A patch that mixes greasy side chains, a strand edge and acidic residues asks a binder to cover hydrocarbon without leaving polar groups short of partners. That is the problem posed by this site on an XkdW family protein from Bacillaceae, and the binder facing it is a nanobody. All structures and outcomes here are computed predictions, not measurements.

The target: MNIALAIMQLFPNAKPMEDFLVMDEGEGQFIAEWHINAPIPTEEELEKAWEEYLANKSEPKPTPEEIIENLEQENEQLKEKIELIQQALDDLILSGGGL

The starting nanobody: QVQLVESGGGLVQAGGSLRLSCAASGILNDIQETAWYRQDPGKQRALVARISLRSHIYYDDSVKGRFTISRDNAKNTVHLQMNSLKPEDTAVYYCNAANQDYFIMYWGQGTQVTVSS

Predicted structure:
């Protein structure tokens, strides 16, 4: 069972690593942080949600090539954002931008 | 299922070197994000160094130029080469890893590093 995926089944809008945190320190998974405005699910609720996740699962996983292409695209987008931020900073400096 | 085992800690004199190793056991030959954290007594764990699958590397400012993180994909192992050690580097060092498909943060048991003056 994956507790993080079970939580996302129960709370489809929850963001892992932000709204909750699941850890494994070598002895099994546990909920280390809980920031959802709802009670922490019981083990039975998590097991039921995991079974529902498995029953509904049909999404293909991206291939390694697809993962690489997505990361390269994201890297290029971030480079473009950095250039825009640098240009805005340069414009601010040239306009006397200690304002 | 996934276990991270740290090794290479120990006692060393100031100015000395240690090489920490973190081996992943189980089915994960595709751990994608690994990091080293340290924990001082009574404090929270602090990030020391991180290496991604694409070998993008981060270091905390206090260790830049002294520590080097590296990955051995053939052995599914991550290393932290610790040079020019200082007494301030004394801590328990933890290996941390994540797999992007499962949203679980994995931790090892920790290895003690002690730097004497």
């Amino acid at each position: 069972m994956n507790i993080a995926l079970a939580i996302m089944q129960l709370f489809p809008n929850a963001k892992p690593m932000e709204d909750f945190l699941v850890m494994d320190e070598g002895e099994g998974q546990f909920i280390a942080e809980w920031h959802i405005n709802a009670p922490i699910p019981t083990e039975e609720e998590l097991e039921k949600a995991w079974e529902e996740y498995l029953a509904n699962k049909s999404e293909p996983k991206p291939t390694p090539e697809e993962i690489i292409e997505n990361l390269e695209q994201e890297n290029e987008q971030l480079k473009e954002k950095i250039e825009l931020i640098q240009q805005a900073l340069d414009d601010l400096i040239l306009s006397g931008g200690g304002l | 299922q996934v276990q991270l085992v740290e090794s290479g800690g120990g006692l060393v004199q100031a100015g000395g070197s240690l090489r920490l190793s973190c081996a992943a056991s189980g089915i994960l030959n595709d751990i994608q994000e690994t990091a080293w954290y340290r924990q001082d007594p009574g404090k929270q764990r602090a990030l020391v160094a991180r290496i991604s699958l694409r070998s993008h590397i981060y270091y905390d400012d206090s260790v830049k130029g002294r520590f080097t993180i590296s990955r051995d994909n053939a052995k599914n192992t991550v290393h932290l080469q610790m040079n020019s050690l200082k007494p301030e580097d004394t801590a328990v060092y933890y290996c941390n890893a994540a797999n992007q498909d499962y949203f679980i943060m994995y931790w090892g048991q920790g290895t003690q590093v002690t730097v004497s003056s």

Numbering is sequential along each chain, with no antibody scheme. At the start, the nanobody meets the target through CDR3 residues Y102 to Y106 and framework residues W107 and Q109. Each design alters the template, meaning the best nanobody so far.

## Design 1: F103S, Y106E

Two aromatic binder residues turn polar. F103 rests against the target's L5, M8 and P16, and Y106 against its D24. The design ranks far lower, and no reliable pose emerges. Serine may leave the greasy patch bare, and glutamate may repel D24.

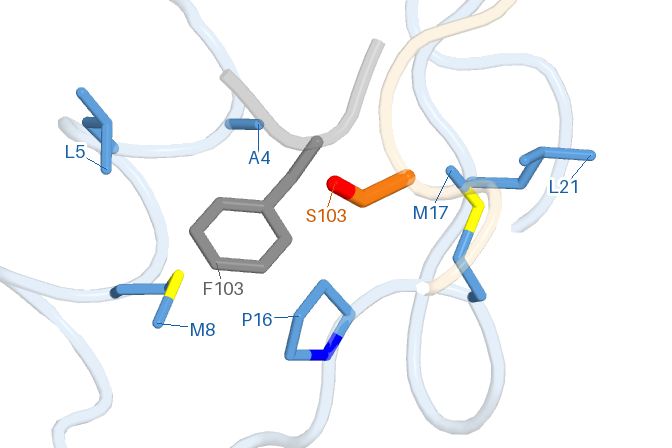
F103S laid onto the template's pose, with the old side chain gray, the new one orange, and target residues including L5, M8 and P16 blue. In every panel, a dashed line is a polar contact in that particular model; only those that persist from model to model count as bonds in the text.

## Design 2: S55P, I57V, A98V, Y102E

S55 and I57 in CDR2 and A98 in CDR3 have no consistent target contact, while Y102 makes a backbone hydrogen bond to the target's N2. Predicted affinity increases greatly, and all four substitutions enter the template.

V98 now touches the target's M17 and E102 keeps the backbone bond, though binder Q109 loses its hydrogen bond to the backbone of target E25. Extra hydrophobic contact may help, but no single substitution can take the credit.

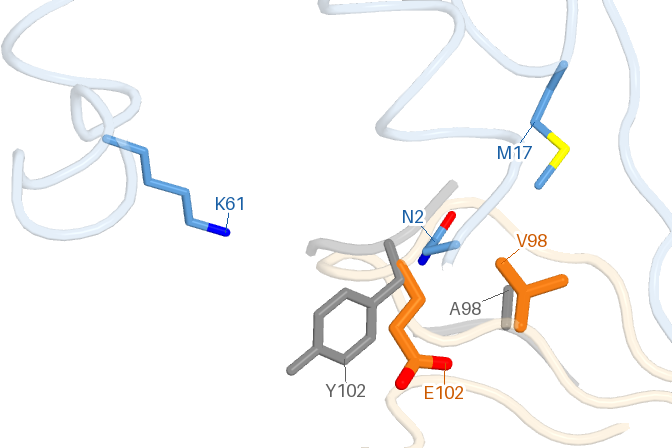
Y102E and A98V with the target's N2, M17 and K61.

## Design 3: I104T, M105S

The binder's I104 lies against target N2, V22, M23 and Q29. Its neighbour M105 covers L21 and M23 and pairs backbone to backbone with V22 and D24. The modelled interaction gets much weaker, and the nanobody cannot be placed with confidence. Small hydroxyl side chains probably bury too little of this hydrophobic strand.

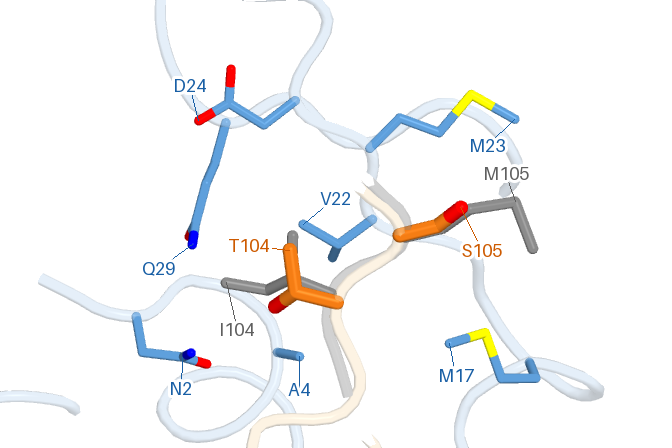
I104T and M105S with target residues including V22, M23 and D24.

## Design 4: Q32S, T34L

Both positions lie in CDR1, without a lasting hold on the target. This design is superior by the score and becomes the template. Neither new residue engages the target, so contacts do not explain the gain.

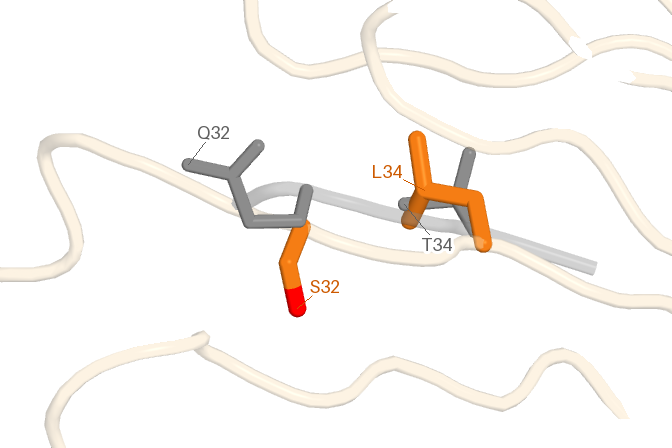
Q32S and T34L, with no target residue close enough to draw.

## Design 5: D101Q, E102D, F103G, Y106F

In CDR3, D101 grazes target L5, E102 bonds to N2, F103 covers L5, M8 and P16, and Y106 leans on D24. Predicted affinity decreases sharply.

D102 bonds to N2 and reaches L5, and F106 still meets D24, but Q101 loses touch and G103 only skims the surface. Binder I104 trades target N2 and Q29 for A4, and M105 lets go of L21. Losing the ring at 103 is a plausible cause, though it is one change among four.

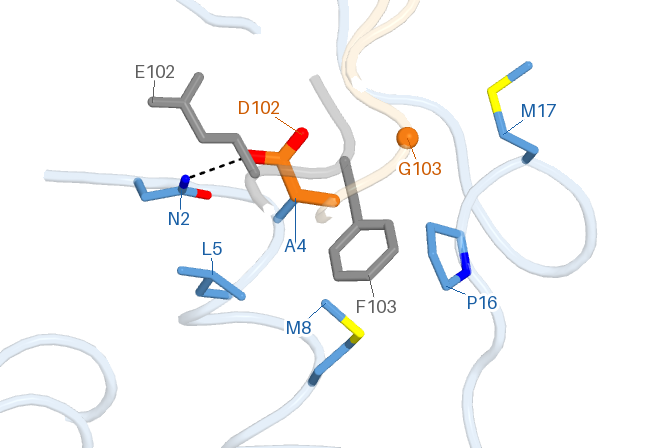
F103G and E102D with target residues including N2, L5, M8 and P16.

## Design 6: Q100Y

Q100 sits in CDR3 with no stable partner on the target. Tyrosine here is expected to enhance affinity, and it is carried forward. Y100 finds no stable partner either, so the benefit belongs to this substitution but has no explanation in the contacts.

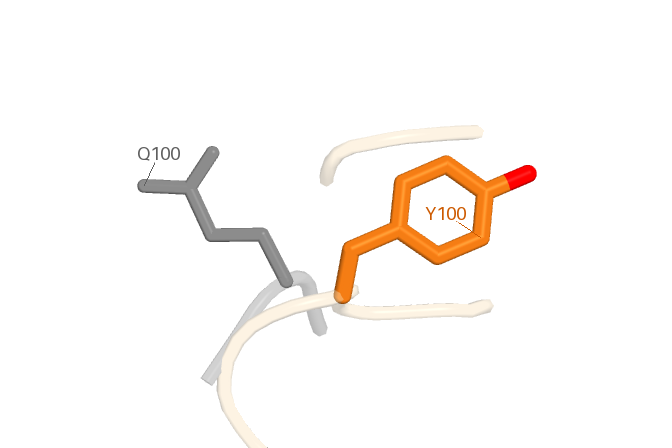
Q100Y, with no target residue within drawing range.

## Design 7: D101P, Y106R

The binder's D101 brushes target L5, and Y106 rests on D24. The pair ranks far below the template. That happens even though R106 forms a salt bridge with D24, P101 still brushes L5 and binder V98 picks up target M17. Proline may strain the loop, or the salt bridge may not repay the cost of pulling water off two charges.

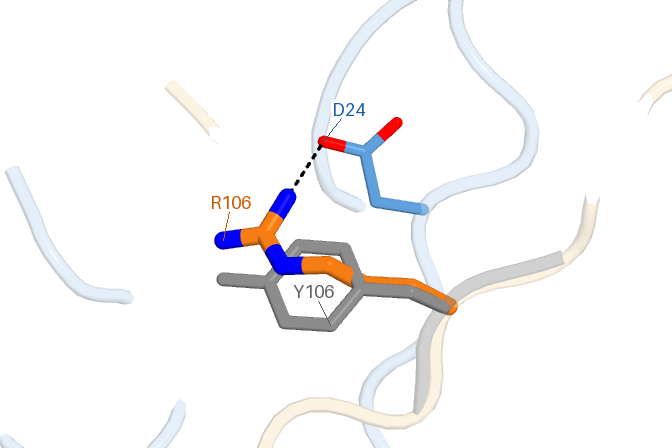
Y106R and the target's D24, with the old binder laid onto the new pose.

## Design 8: F103K

Only the binder's ring on target L5, M8 and P16 changes here. The modelled interaction gets weaker. Lysine keeps M8 and P16 but loses L5, suggesting that its hydrocarbon stem only partly replaces a broad, uncharged ring.

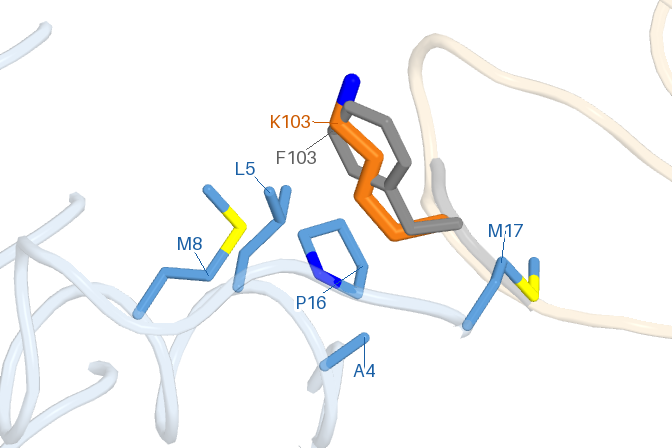
F103K with the target's A4, L5, M8, P16 and M17.

## Design 9: D30R, Y58D, D101N, M105Q

D30 in CDR1 and Y58 in CDR2 make no regular contact. D101 grazes target L5, and M105 lies over L21 and M23. The result is inferior by the score.

The pose shifts, with N101 also skimming target K61, T63 and E66. Q105 keeps the backbone bonds but trades M23 for M17, while binder I104 picks up M23. An amide may suit this greasy surface less well, although the other substitutions cloud that reading.

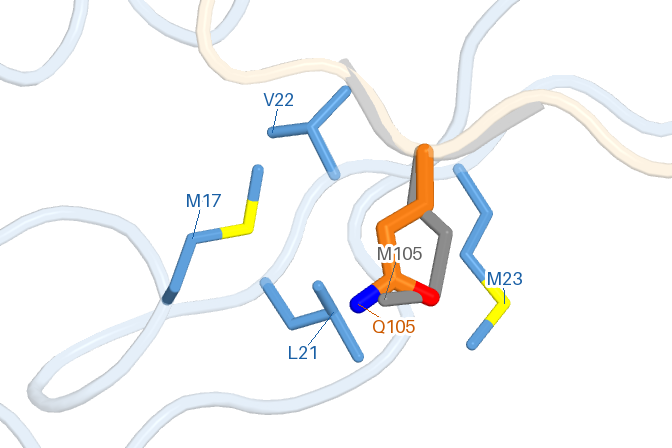
M105Q with the target's M17, L21, V22 and M23, the old binder laid onto the new pose.

## Design 10: I31F

I31 in CDR1 has no persistent contact with the target. Predicted affinity is essentially unchanged, and the template keeps isoleucine. The ring gains no contact either, which probably explains the indifference.

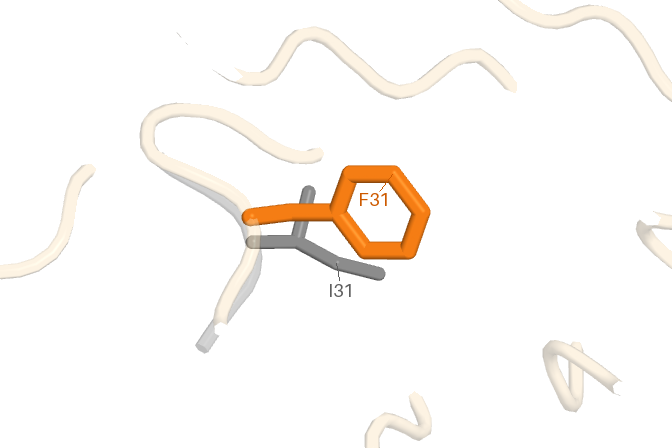
I31F, with no target residue near enough to show.

## Design 11: E102M, M105L

The binder's E102 bonds through its backbone to target N2, and M105 covers L21 and M23. Together these substitutions are expected to reduce affinity. Both new residues keep the old contacts, and binder I104 adds M23, so the contacts offer no clear cause.

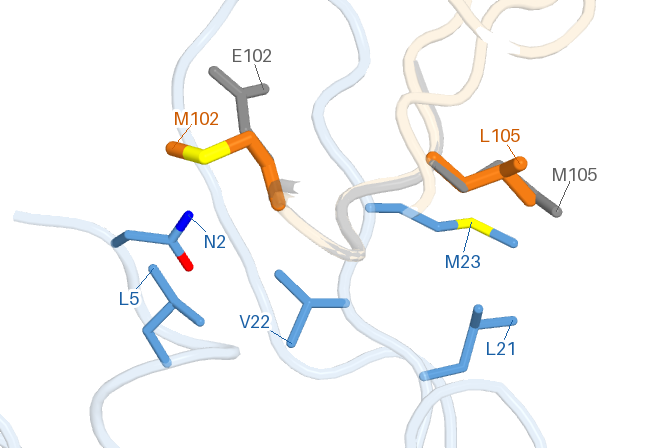
M105L and E102M with target residues including N2, L21 and M23.

## Design 12: D101N, E102L, I104L, Y106V

Along CDR3, D101 brushes target L5, E102 bonds to N2, I104 fits against N2, V22 and Q29, and Y106 meets D24. This combination ranks lower.

Contacts at 101 and 102 persist, but L104 swaps N2 for M23 and V106 hardly reaches D24. Different branching at 104 or a shorter side chain at 106 could loosen the fit.

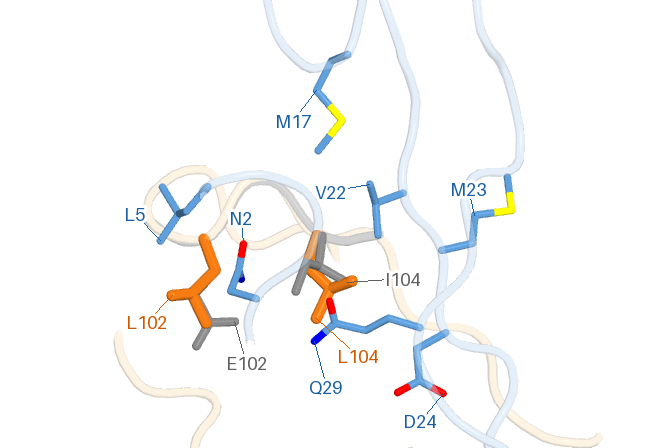
I104L and E102L with target residues including N2, V22, M23 and Q29.

## Design 13: F103M, I104M

Methionine replaces both the ring on target L5, M8 and P16 and the isoleucine on N2, V22 and Q29. A large decrease in predicted affinity follows. M103 holds only P16, and M104 loses N2. Being hydrophobic seems insufficient here, perhaps because flexible chains fill these spaces less well than stiffer ones.

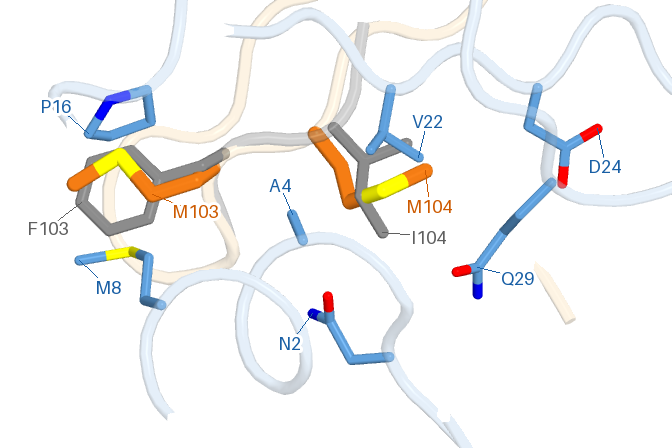
I104M and F103M with target residues including N2, M8, P16 and V22.

## Design 14: I104A, Y106F

The binder's I104 touches target N2, V22 and Q29, and Y106 touches D24. By the score this design is far inferior, and its pose is uncertain. Removing three carbons at 104 looks more disruptive than removing a hydroxyl at 106, but neither is tested alone.

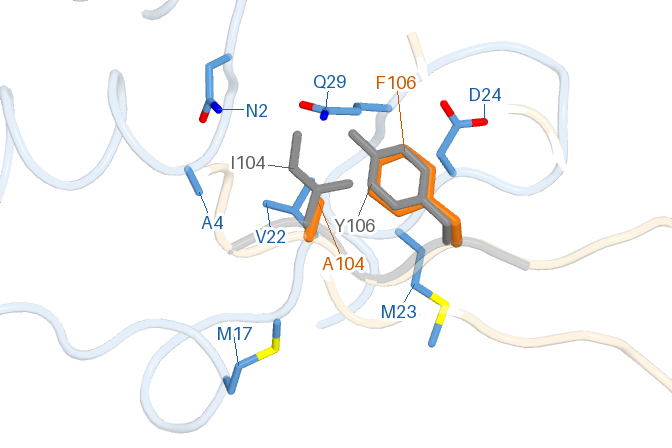
I104A and Y106F with target residues including N2, V22, D24 and Q29.

## Design 15: F103L, Y106T

In the template, F103 spans target L5, M8 and P16, while Y106 lies along D24. The modelled interaction becomes far weaker, leaving no trustworthy pose to inspect. The smaller side chains probably cannot cover the area that the two rings do.

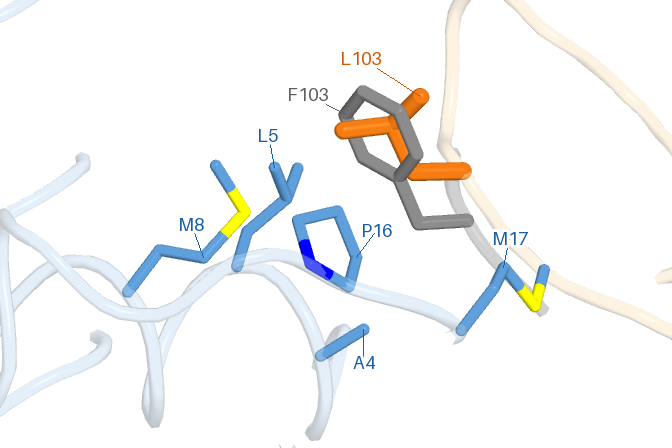
F103L laid onto the template's pose, with target residues including L5, M8 and P16.

## Design 16: N29S

The binder's N29, in CDR1, does not consistently touch the target. The design ranks about level with the template and is not adopted. The pose moves, but S29 likewise finds no lasting partner.

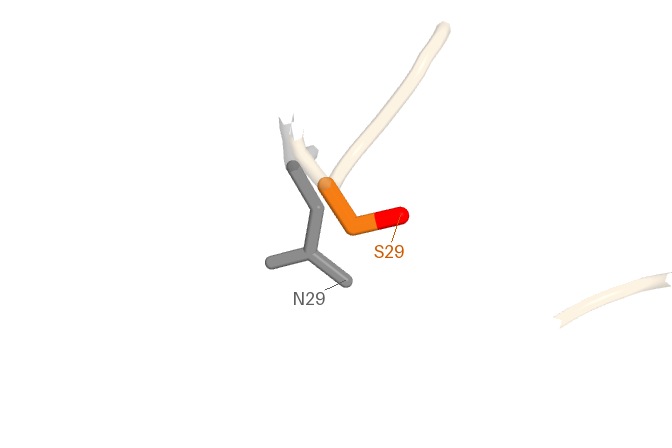
N29S, with the old binder laid onto the new pose and no target residue in drawing range.

## Design 17: E102N, M105W

The binder's E102 supplies a backbone bond to target N2, and M105 sits on L21 and M23. These substitutions are expected to reduce affinity greatly.

The backbone bonds survive, and W105 adds target M17, while binder I104 exchanges N2 for M23. The bulky indole may nudge its neighbour out of place, though the change at 102 could also matter.

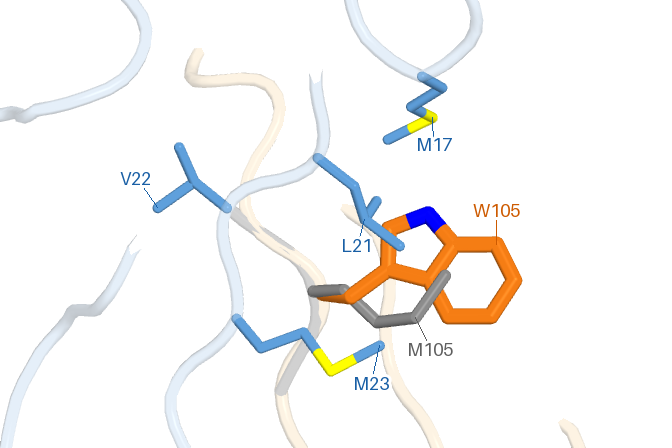
M105W with the target's M17, L21, V22 and M23, the old binder laid onto the new pose.

## Design 18: F103R

Arginine takes the place of the binder's ring on target L5, M8 and P16. The design ranks much lower. R103 retains only P16, one partner fewer than lysine does, and its charged guanidinium is probably a poor match for this nonpolar patch.

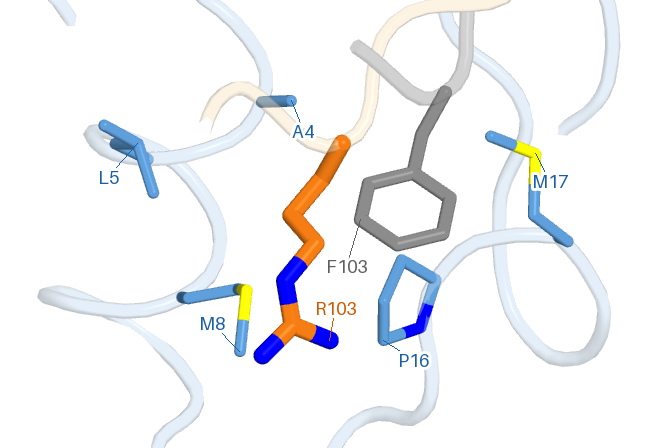
F103R with the target's A4, L5, M8, P16 and M17.

## What this target wants

The best nanobody is design 6, which ranks far above the start and carries Q32S, T34L, S55P, I57V, A98V, Q100Y and Y102E.

Its sequence: QVQLVESGGGLVQAGGSLRLSCAASGILNDISELAWYRQDPGKQRALVARISLRPHVYYDDSVKGRFTISRDNAKNTVHLQMNSLKPEDTAVYYCNAVNYDEFIMYWGQGTQVTVSS

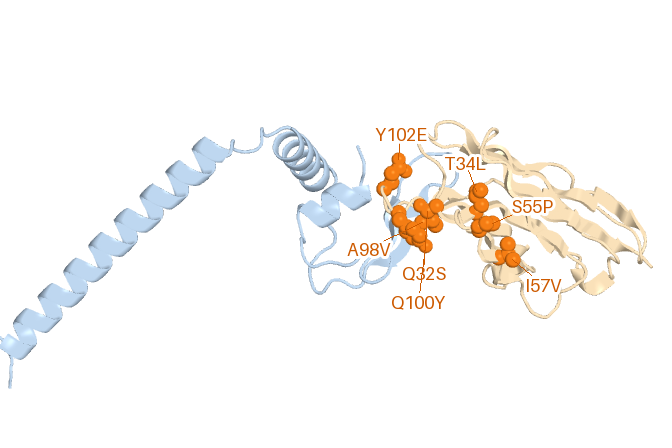
The whole final complex, with the target pale blue, the binder pale orange and side chains that differ from the start as orange spheres.

The final interface is confidently predicted and built around backbone pairing: binder M105 with target V22 and D24, and binder W107 with D24. W107 also lies against the target's M23 and E25. On either side, the binder's E102 hydrogen bonds to target N2, and its Q109 once again bonds to the backbone of E25.

On this frame, the predictions favor phenylalanine at binder position 103, covering target L5, M8 and P16. They also favor branched isoleucine at 104, slender methionine at 105 and tyrosine at 106, although that evidence comes from combined substitutions. Glutamate at 102 is part of the best design, but its own contribution is never isolated.

The predictions disfavor positive charge at 103 and, less directly, small or polar side chains at 103 to 105 and extra bulk at 105. Even a salt bridge to the target's D24 is no guarantee of a higher rank. Every predicted gain leaves binder residues 103 to 107 intact and changes positions outside that stretch.